The target is a DUF2591 domain-containing protein from Pseudomonas.

Target sequence: MPSMIKVSTCDLAGKALLWAVEMVDGPIPQAAGQLQLPLGGQAIDDATGEHLIQKHGMWIERGYSWPWLACVSGHPLDRQPGDTRAEAAARAVVHHARGETINVPKELCQ

Starting minibinder sequence: SERERAYEVIKRVEKHITAQAARVRRMLKAGEITPEEKAELMRKFEEAFQRIDSAYKRGASARELRRLFERAKKIV

Co-folded model of the target and the binder:
């Protein structure tokens, strides 16, 4: 089995973030789509992000330090940062389920 | 420019309040504060940020924003 490492939720990106979302929230619907990058990277696309925002009723807004801040309802100061709405939303989902950190396979954190 | 200096201040304020909220959440998990104490701190942080953010959007200078920020630190 792959080695696991503990990662701060606000630092999750790419494949690790996608994996974490699916672990805590279930498979991402095929219709939401996934962007495959030529260099083996994978980003959560806008459709997936909007799906998560709608599913969880998220509060999402522009930030000053980060382009986007998102949180699952009830605690606006639990907001998670992201370079896109989708990244912020995905981090917010993981943070709501697991808090400040999550264990992810090391090979997904490259 | 003055707007650039003000922008850097509001960025720093946002980052600080976000970090304090994370610290408060860790304190709750560690049993160092009660849920009621966490809720009160979170309300104070949000109110402080909204006050400073409003001032920034009205064109407040970096000096005025820092003044507001220092006042907010004393309240929370």
């Amino acid at each position: 089995m792959p080695s696991m490492i503990k990662v701060s939720t606000c630092d999750l990106a790419g494949k690790a973030l996608l994996w974490a979302v699916e672990m805590v929230d279930g498979p991402i619907p095929q219709a939401a789509g996934q962007l495959q990058l030529p260099l083996g990277g994978q980003a959560i696309d806008d459709a997936t992000g909007e799906h998560l925002i709608q599913k969880h009723g998220m509060w999402i807004e522009r930030g000053y330090s980060w382009p986007w801040l998102a949180c699952v309802s009830g605690h606006p100061l639990d907001r998670q940062p992201g370079d896109t709405r989708a990244e912020a939303a995905a981090r917010a989902v993981v943070h709501h389920a697991r808090g400040e950190t999550i264990n992810v396979p090391k090979e997904l954190c490259q | 420019s003055e707007r650039e200096r003000a922008y850097e201040v509001i960025k720093r304020v946002e980052k600080h309040i976000t970090a304090q909220a994370a610290r408060v959440r860790r304190m709750l998990k560690a049993g160092e504060i009660t849920p009621e104490e966490k809720a009160e701190l979170m309300r104070k942080f949000e109110e402080a940020f909204q006050r400073i953010d409003s001032a920034y959007k009205r064109g407040a200078s970096a000096r005025e924003l820092r003044r507001l920020f220092e006042r907010a630190k004393k309240i929370v």

All structures here are predicted, and every judgement about binding is computed from their interfaces rather than measured.

Round 1 introduces Lys11Ile/Glu14Ser/Ala22Tyr into the binder's first helix. The starting design, the initial parent, cannot be placed reliably on the target, so the old residues have no assignable contacts. The variant ranks lower. Its placement is also uncertain, and the removal of two charges cannot be separated from the addition of an aromatic ring.

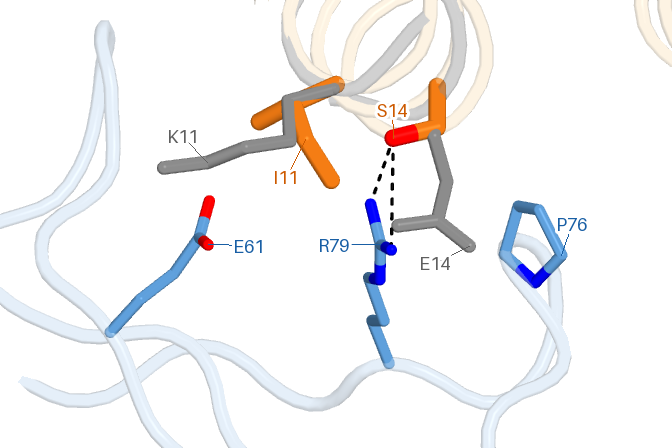
Glu14Ser and Lys11Ile near target Glu61, Pro76 and Arg79, with the parent overlaid on the variant's pose, old side chains in gray, new ones in orange and target residues in blue. The close-ups each come from a single predicted structure, whose polar contacts are dashed; some don't hold up in repeat predictions, and the text doesn't count them.

Round 2 combines Lys15Thr/Met42Val/Phe49Gln, the first in helix 1 and the others in helix 2, all without known partners. This design comes out behind in the prediction and has no dependable pose. Threonine and valine branch at the beta carbon and tend to suit helices poorly, which may contribute, but no single replacement can be blamed.

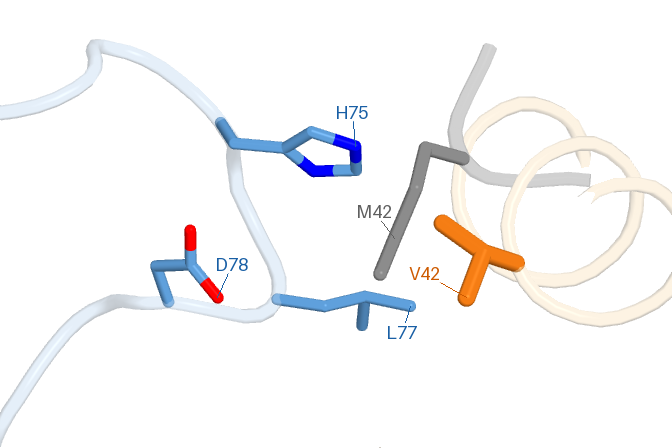
Met42Val beside target His75, Leu77 and Asp78.

Round 3 tests Phe49Val alone, exchanging an aromatic ring of undetermined role for a small branched side chain. It ranks below the parent. No trustworthy contacts emerge, so shorter reach and a less stable helix are only possible explanations.

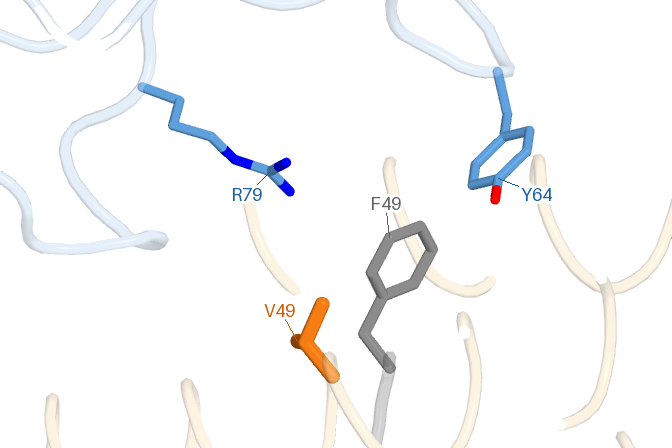
Phe49Val with target Tyr64 and Arg79.

In round 4, Ile10Phe enlarges a hydrophobic residue of helix 1 whose contacts are unresolved. The prediction puts the variant behind. The ring may be harder to accommodate than isoleucine, although the modelled complex is too uncertain to show this.

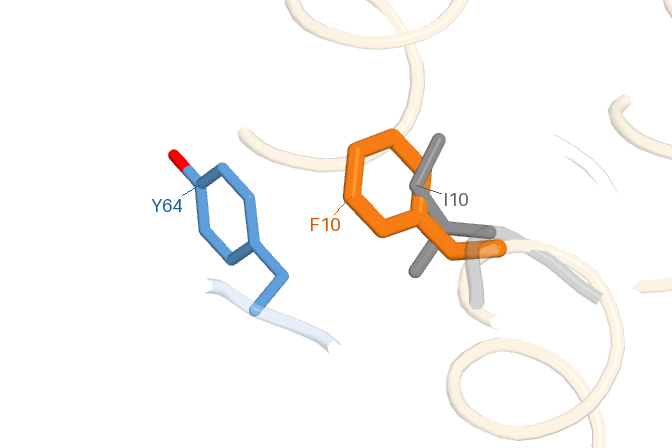
Ile10Phe near target Tyr64, with the parent superimposed on the variant's pose.

Round 5 makes Glu14Trp, putting the largest aromatic side chain in place of an acid with no established partner. The design ranks lower and still lacks a settled position on the target. Added bulk at this site evidently does not anchor the binder in the prediction.

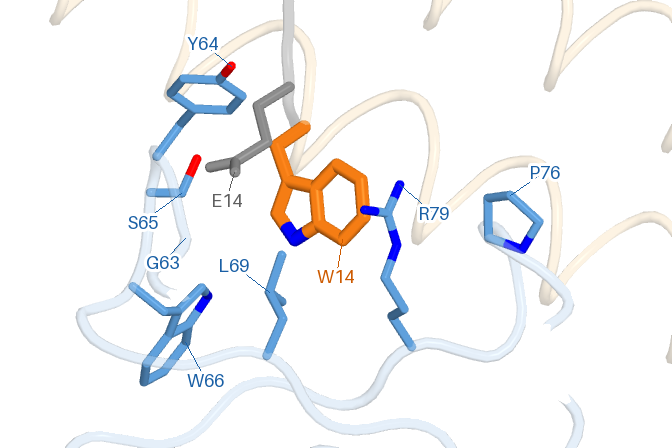
Glu14Trp among target Gly63, Tyr64, Ser65, Trp66, Leu69, Pro76 and Arg79.

Round 6 applies Lys15Tyr/Arg26Tyr/Phe45Val, turning two basic residues of helix 1 into aromatics and shrinking a hydrophobic residue of helix 2. What they touch in the parent is unknown. The combination comes out behind, and there is no reliable interface from which to read a cause.

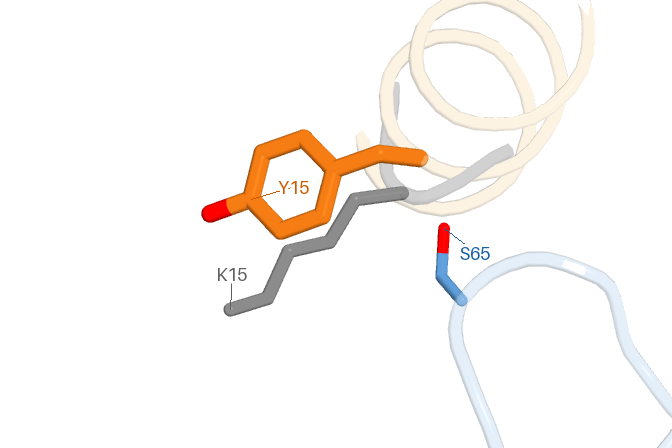
Lys15Tyr next to target Ser65.

In round 7, Glu14Val gives the helix 1 glutamate, its partners still undefined, a compact nonpolar replacement. The variant ranks lower, with its placement unresolved. Since both a small and a large hydrophobic residue fall behind here, the glutamate's polar end may be useful.

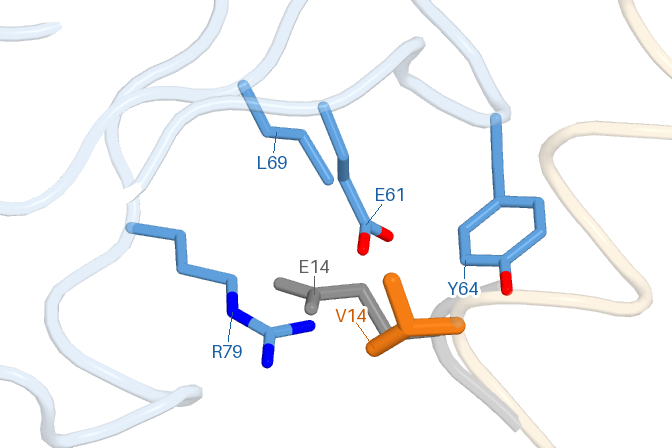
Glu14Val near target Glu61, Tyr64, Leu69 and Arg79, with the parent overlaid on the variant's pose.

Round 8 brings Glu14Thr/Lys29Tyr/Asp53Val, removing charges from both helices at sites without assigned contacts. The parent stays ahead in the prediction. The variant adopts no convincing pose, which leaves the result unexplained.

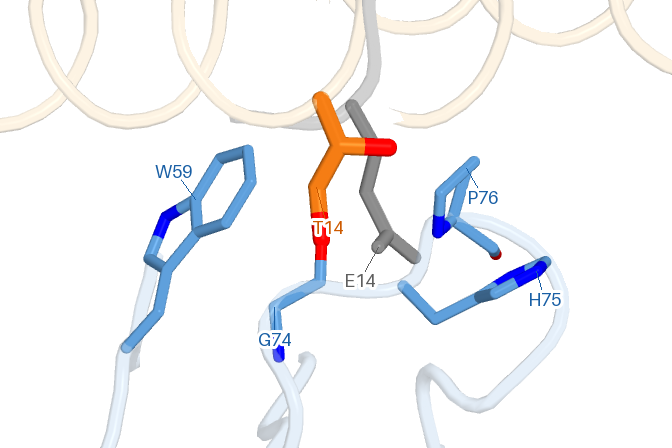
Glu14Thr near target Trp59, Gly74, His75 and Pro76, with the parent aligned to the variant's pose.

Round 9 tests Lys15Glu/Asp53Ala/Lys57Arg, which reverses a charge in helix 1 and, in helix 2, removes an acid and swaps one base for another. The original contacts are again unknown. This variant ranks lower. Its position is too uncertain to suggest why, and the starting design remains the parent.

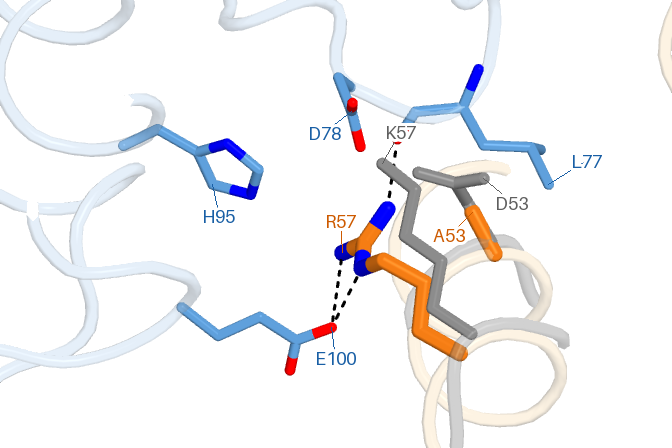
Lys57Arg and Asp53Ala near target Leu77, Asp78, His95 and Glu100, with the parent superimposed on the variant's pose.

Round 10 makes Phe45Leu in helix 2, replacing a ring without assigned contacts by a smaller aliphatic side chain. The design comes out far ahead in the prediction and becomes the parent. The binder now has a well-defined pose, yet its Leu45 only grazes target Leu77. So slight a contact hardly explains the gain. The effect is probably indirect, with leucine perhaps letting the helices settle against each other or the target in a way that phenylalanine hinders. The valine of round 6 came with other replacements and offers no clean comparison.

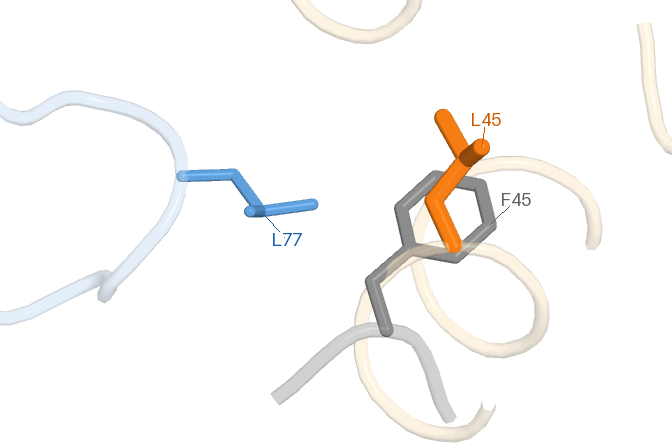
Phe45Leu beside target Leu77.

Round 11 introduces Asp53Leu into helix 2, where the aspartate lies against target Tyr64 and forms a hydrogen bond with it. The variant ranks lower than its parent. Leucine still touches that tyrosine, but its side chain cannot supply the bond. Elsewhere, binder Tyr7 loses its hydrogen bond to the backbone of target Tyr64, binder Tyr56 loses contact with the same residue, and binder Lys15 leaves target Ser65. The aspartate may therefore help to align this target loop with both helices.

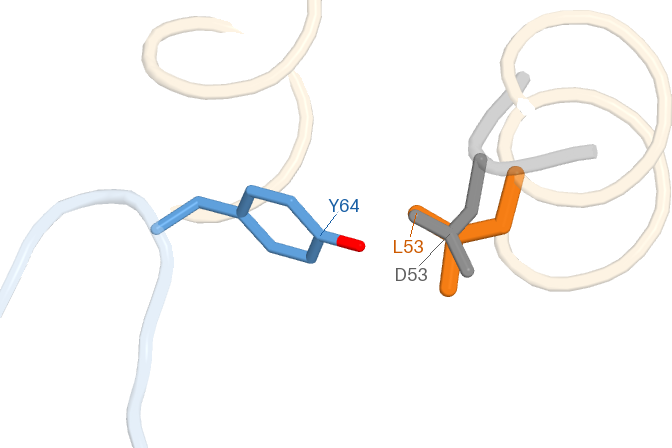
Asp53Leu with target Tyr64.

In round 12, Glu46Leu replaces a helix 2 glutamate that rests against target Leu77. This design ranks far higher and is carried forward. Leu46 contacts target His75, Pro76 and Leu77, and binder Met42 also reaches target His75. The proline and leucine present a nonpolar surface, which probably suits a hydrophobic side chain better than a carboxylate that is costly to shield from water. Unlike the aspartate of round 11, this acid has no hydrogen bond to the target to give up.

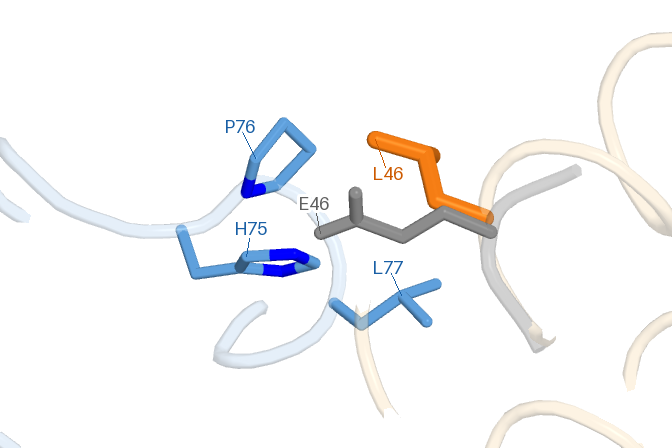
Glu46Leu alongside target His75, Pro76 and Leu77.

Round 13 tests Ile10Met at a helix 1 position that contacts target Tyr64. The variant ranks about level, and the parent is retained. Methionine keeps the tyrosine contact, while binder Glu14 loses a hydrogen bond to target Ser65. A flexible hydrophobic residue of similar size appears to do much the same job as isoleucine.

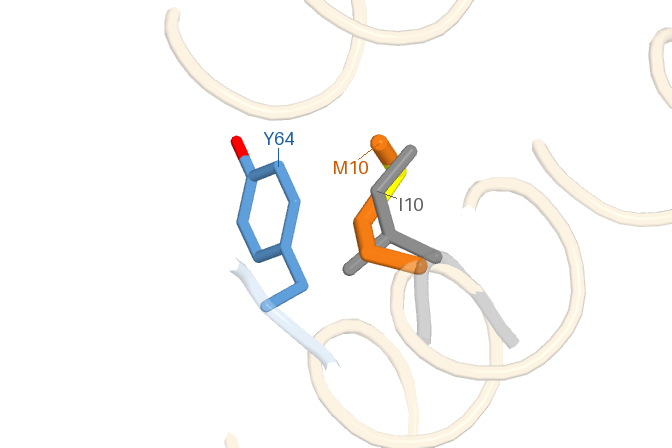
Ile10Met next to target Tyr64.

Round 14 combines Glu14His/Leu46Ser/Tyr56Leu. In the parent, Glu14 lies against target Gly63, Tyr64 and Trp66, and hydrogen bonds to the backbone of target Tyr64 and Ser65 as well as the serine side chain. Binder Leu46 covers target His75, Pro76 and Leu77, and binder Tyr56 meets target Tyr64. The variant falls far behind in the prediction and can no longer be placed reliably. Histidine probably cannot reproduce the carboxylate's bonds, serine offers little nonpolar surface, and leucine lacks an aromatic face. Any of these could contribute, and their shares cannot be separated.

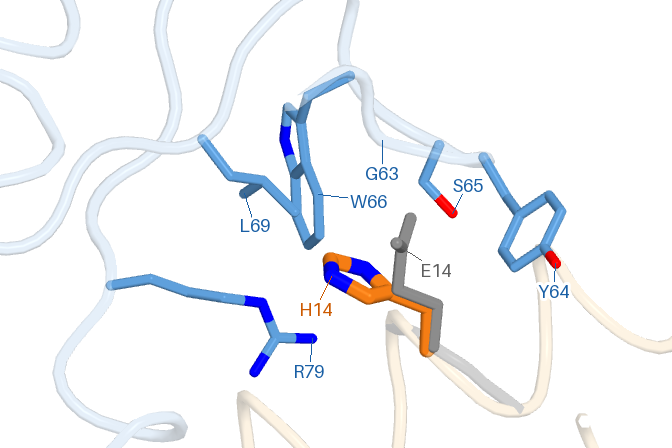
Glu14His near target Gly63, Tyr64, Ser65, Trp66, Leu69 and Arg79, with the variant overlaid on the parent's pose.

Round 15 combines Thr18Leu/Phe49Met/Tyr56Phe. In the parent, Thr18 of helix 1 touches target Trp66, while Phe49 and Tyr56 of helix 2 both rest on target Tyr64. The design comes out ahead, and all three replacements pass into the new parent. Leu18 contacts target Leu69 and Leu77, Phe56 stays on target Tyr64, and Met49 has no consistent partner. Binder Glu14 loses its bond to the side chain of target Ser65, and binder Lys15 and Ile17 lose contact with target Ser65 and Leu77, respectively. Nonpolar packing among the leucines plausibly outweighs these losses, but no variant isolates Thr18Leu, so the gain belongs to the set.

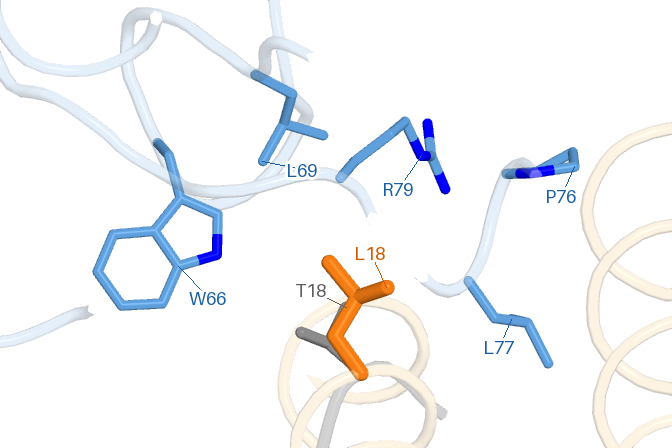
Thr18Leu among target Trp66, Leu69, Pro76, Leu77 and Arg79.

Round 16 makes Arg25Val in helix 1. The arginine forms salt bridges with target Asp78 and Glu100, hydrogen bonds to the backbone of target Leu77, and lies against target His95 and Glu100. The variant ranks far lower, and its pose becomes uncertain. Valine has neither the charge nor the reach to engage these acidic residues, which suggests that the arginine is a principal anchor.

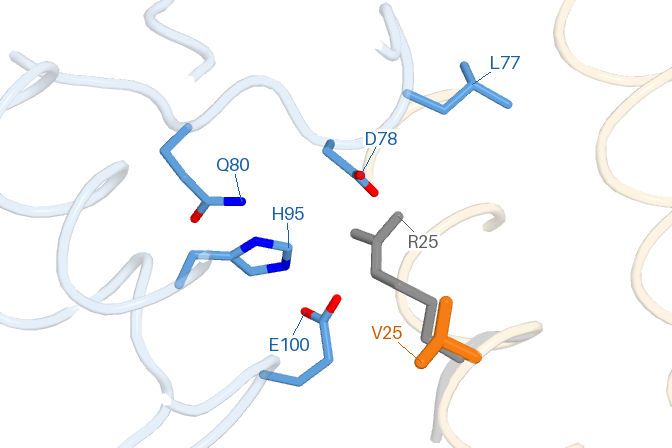
Arg25Val with target Leu77, Asp78, Gln80, His95 and Glu100.

In round 17, Ala21Tyr places a large aromatic residue where a helix 1 alanine touches target Leu77. The prediction leaves this design far behind, without a dependable placement. Because even a methyl group reaches the target here, the helix probably passes too close to leave room for a tyrosine ring.

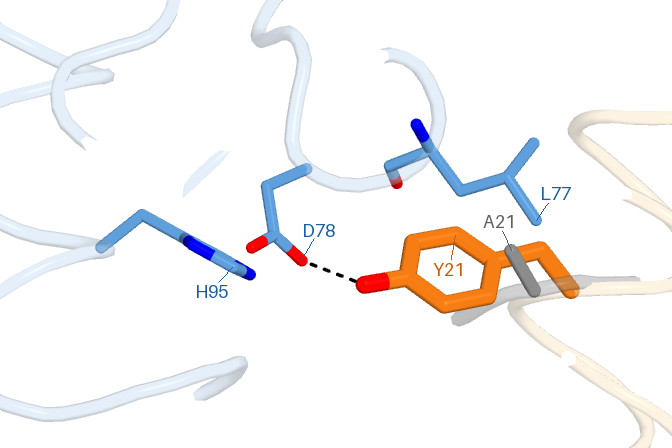
Ala21Tyr beside target Leu77, Asp78 and His95.

Round 18 repeats Ile10Met in the current parent, where the isoleucine still contacts target Tyr64. The ranking is essentially unchanged, and the replacement is not kept. Met10 preserves that contact and binder Met49 gains contacts with target Pro76 and Leu77, while binder Tyr7 loses its hydrogen bond to the backbone of target Tyr64. These shifts may offset one another or simply matter little.

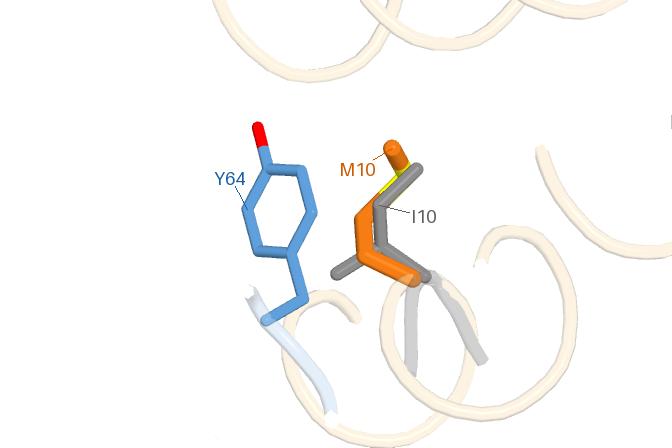
Ile10Met with target Tyr64.

The best design overall is the variant from round 15, which carries Thr18Leu/Phe45Leu/Glu46Leu/Phe49Met/Tyr56Phe. It ranks far higher than the starting design, and its interface is predicted with confidence.

Final sequence: SERERAYEVIKRVEKHILAQAARVRRMLKAGEITPEEKAELMRKLLEAMQRIDSAFKRGASARELRRLFERAKKIV

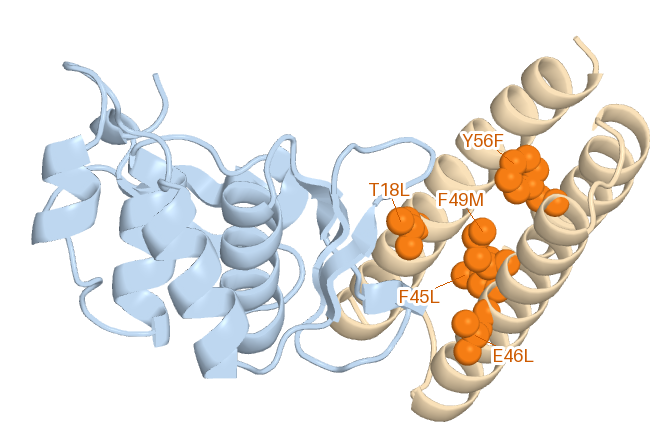
The final complex, with the target in pale blue, the binder in pale orange and the side chains that differ from the start as orange spheres.

The predictions favor a binder that covers the nonpolar surface around target Leu77 and secures polar contacts on either side. On that surface, leucine is strongly preferred to glutamate at binder position 46, where it meets target His75, Pro76 and Leu77. Binder Leu18, Ala21 and Met42 also gather around target Leu77, although Leu18 is supported only as part of a combined change. Position 21 appears to need a small side chain. At position 45, leucine is strongly preferred to phenylalanine despite little direct contact.

On one side, the predictions favor the long, positively charged Arg25, paired with target Asp78 and Glu100. On the other, the target loop from Gly63 to Trp66 is best met by hydrogen-bonding acids at binder positions 14 and 53. Binder Tyr7 and Lys11 add both hydrogen bonds and packing there, and binder Ile10 and Phe56 supply hydrophobic contact with target Tyr64, with methionine about equally acceptable at position 10.

The changes to avoid are a short neutral residue in place of binder Arg25, a bulky ring at position 21, and hydrophobic replacements for binder Glu14 or Asp53. In this series, exchanging an acid for a hydrophobic residue improves predicted binding where the acid merely rests on nonpolar surface, and weakens it where the modelled complex uses that acid for hydrogen bonds.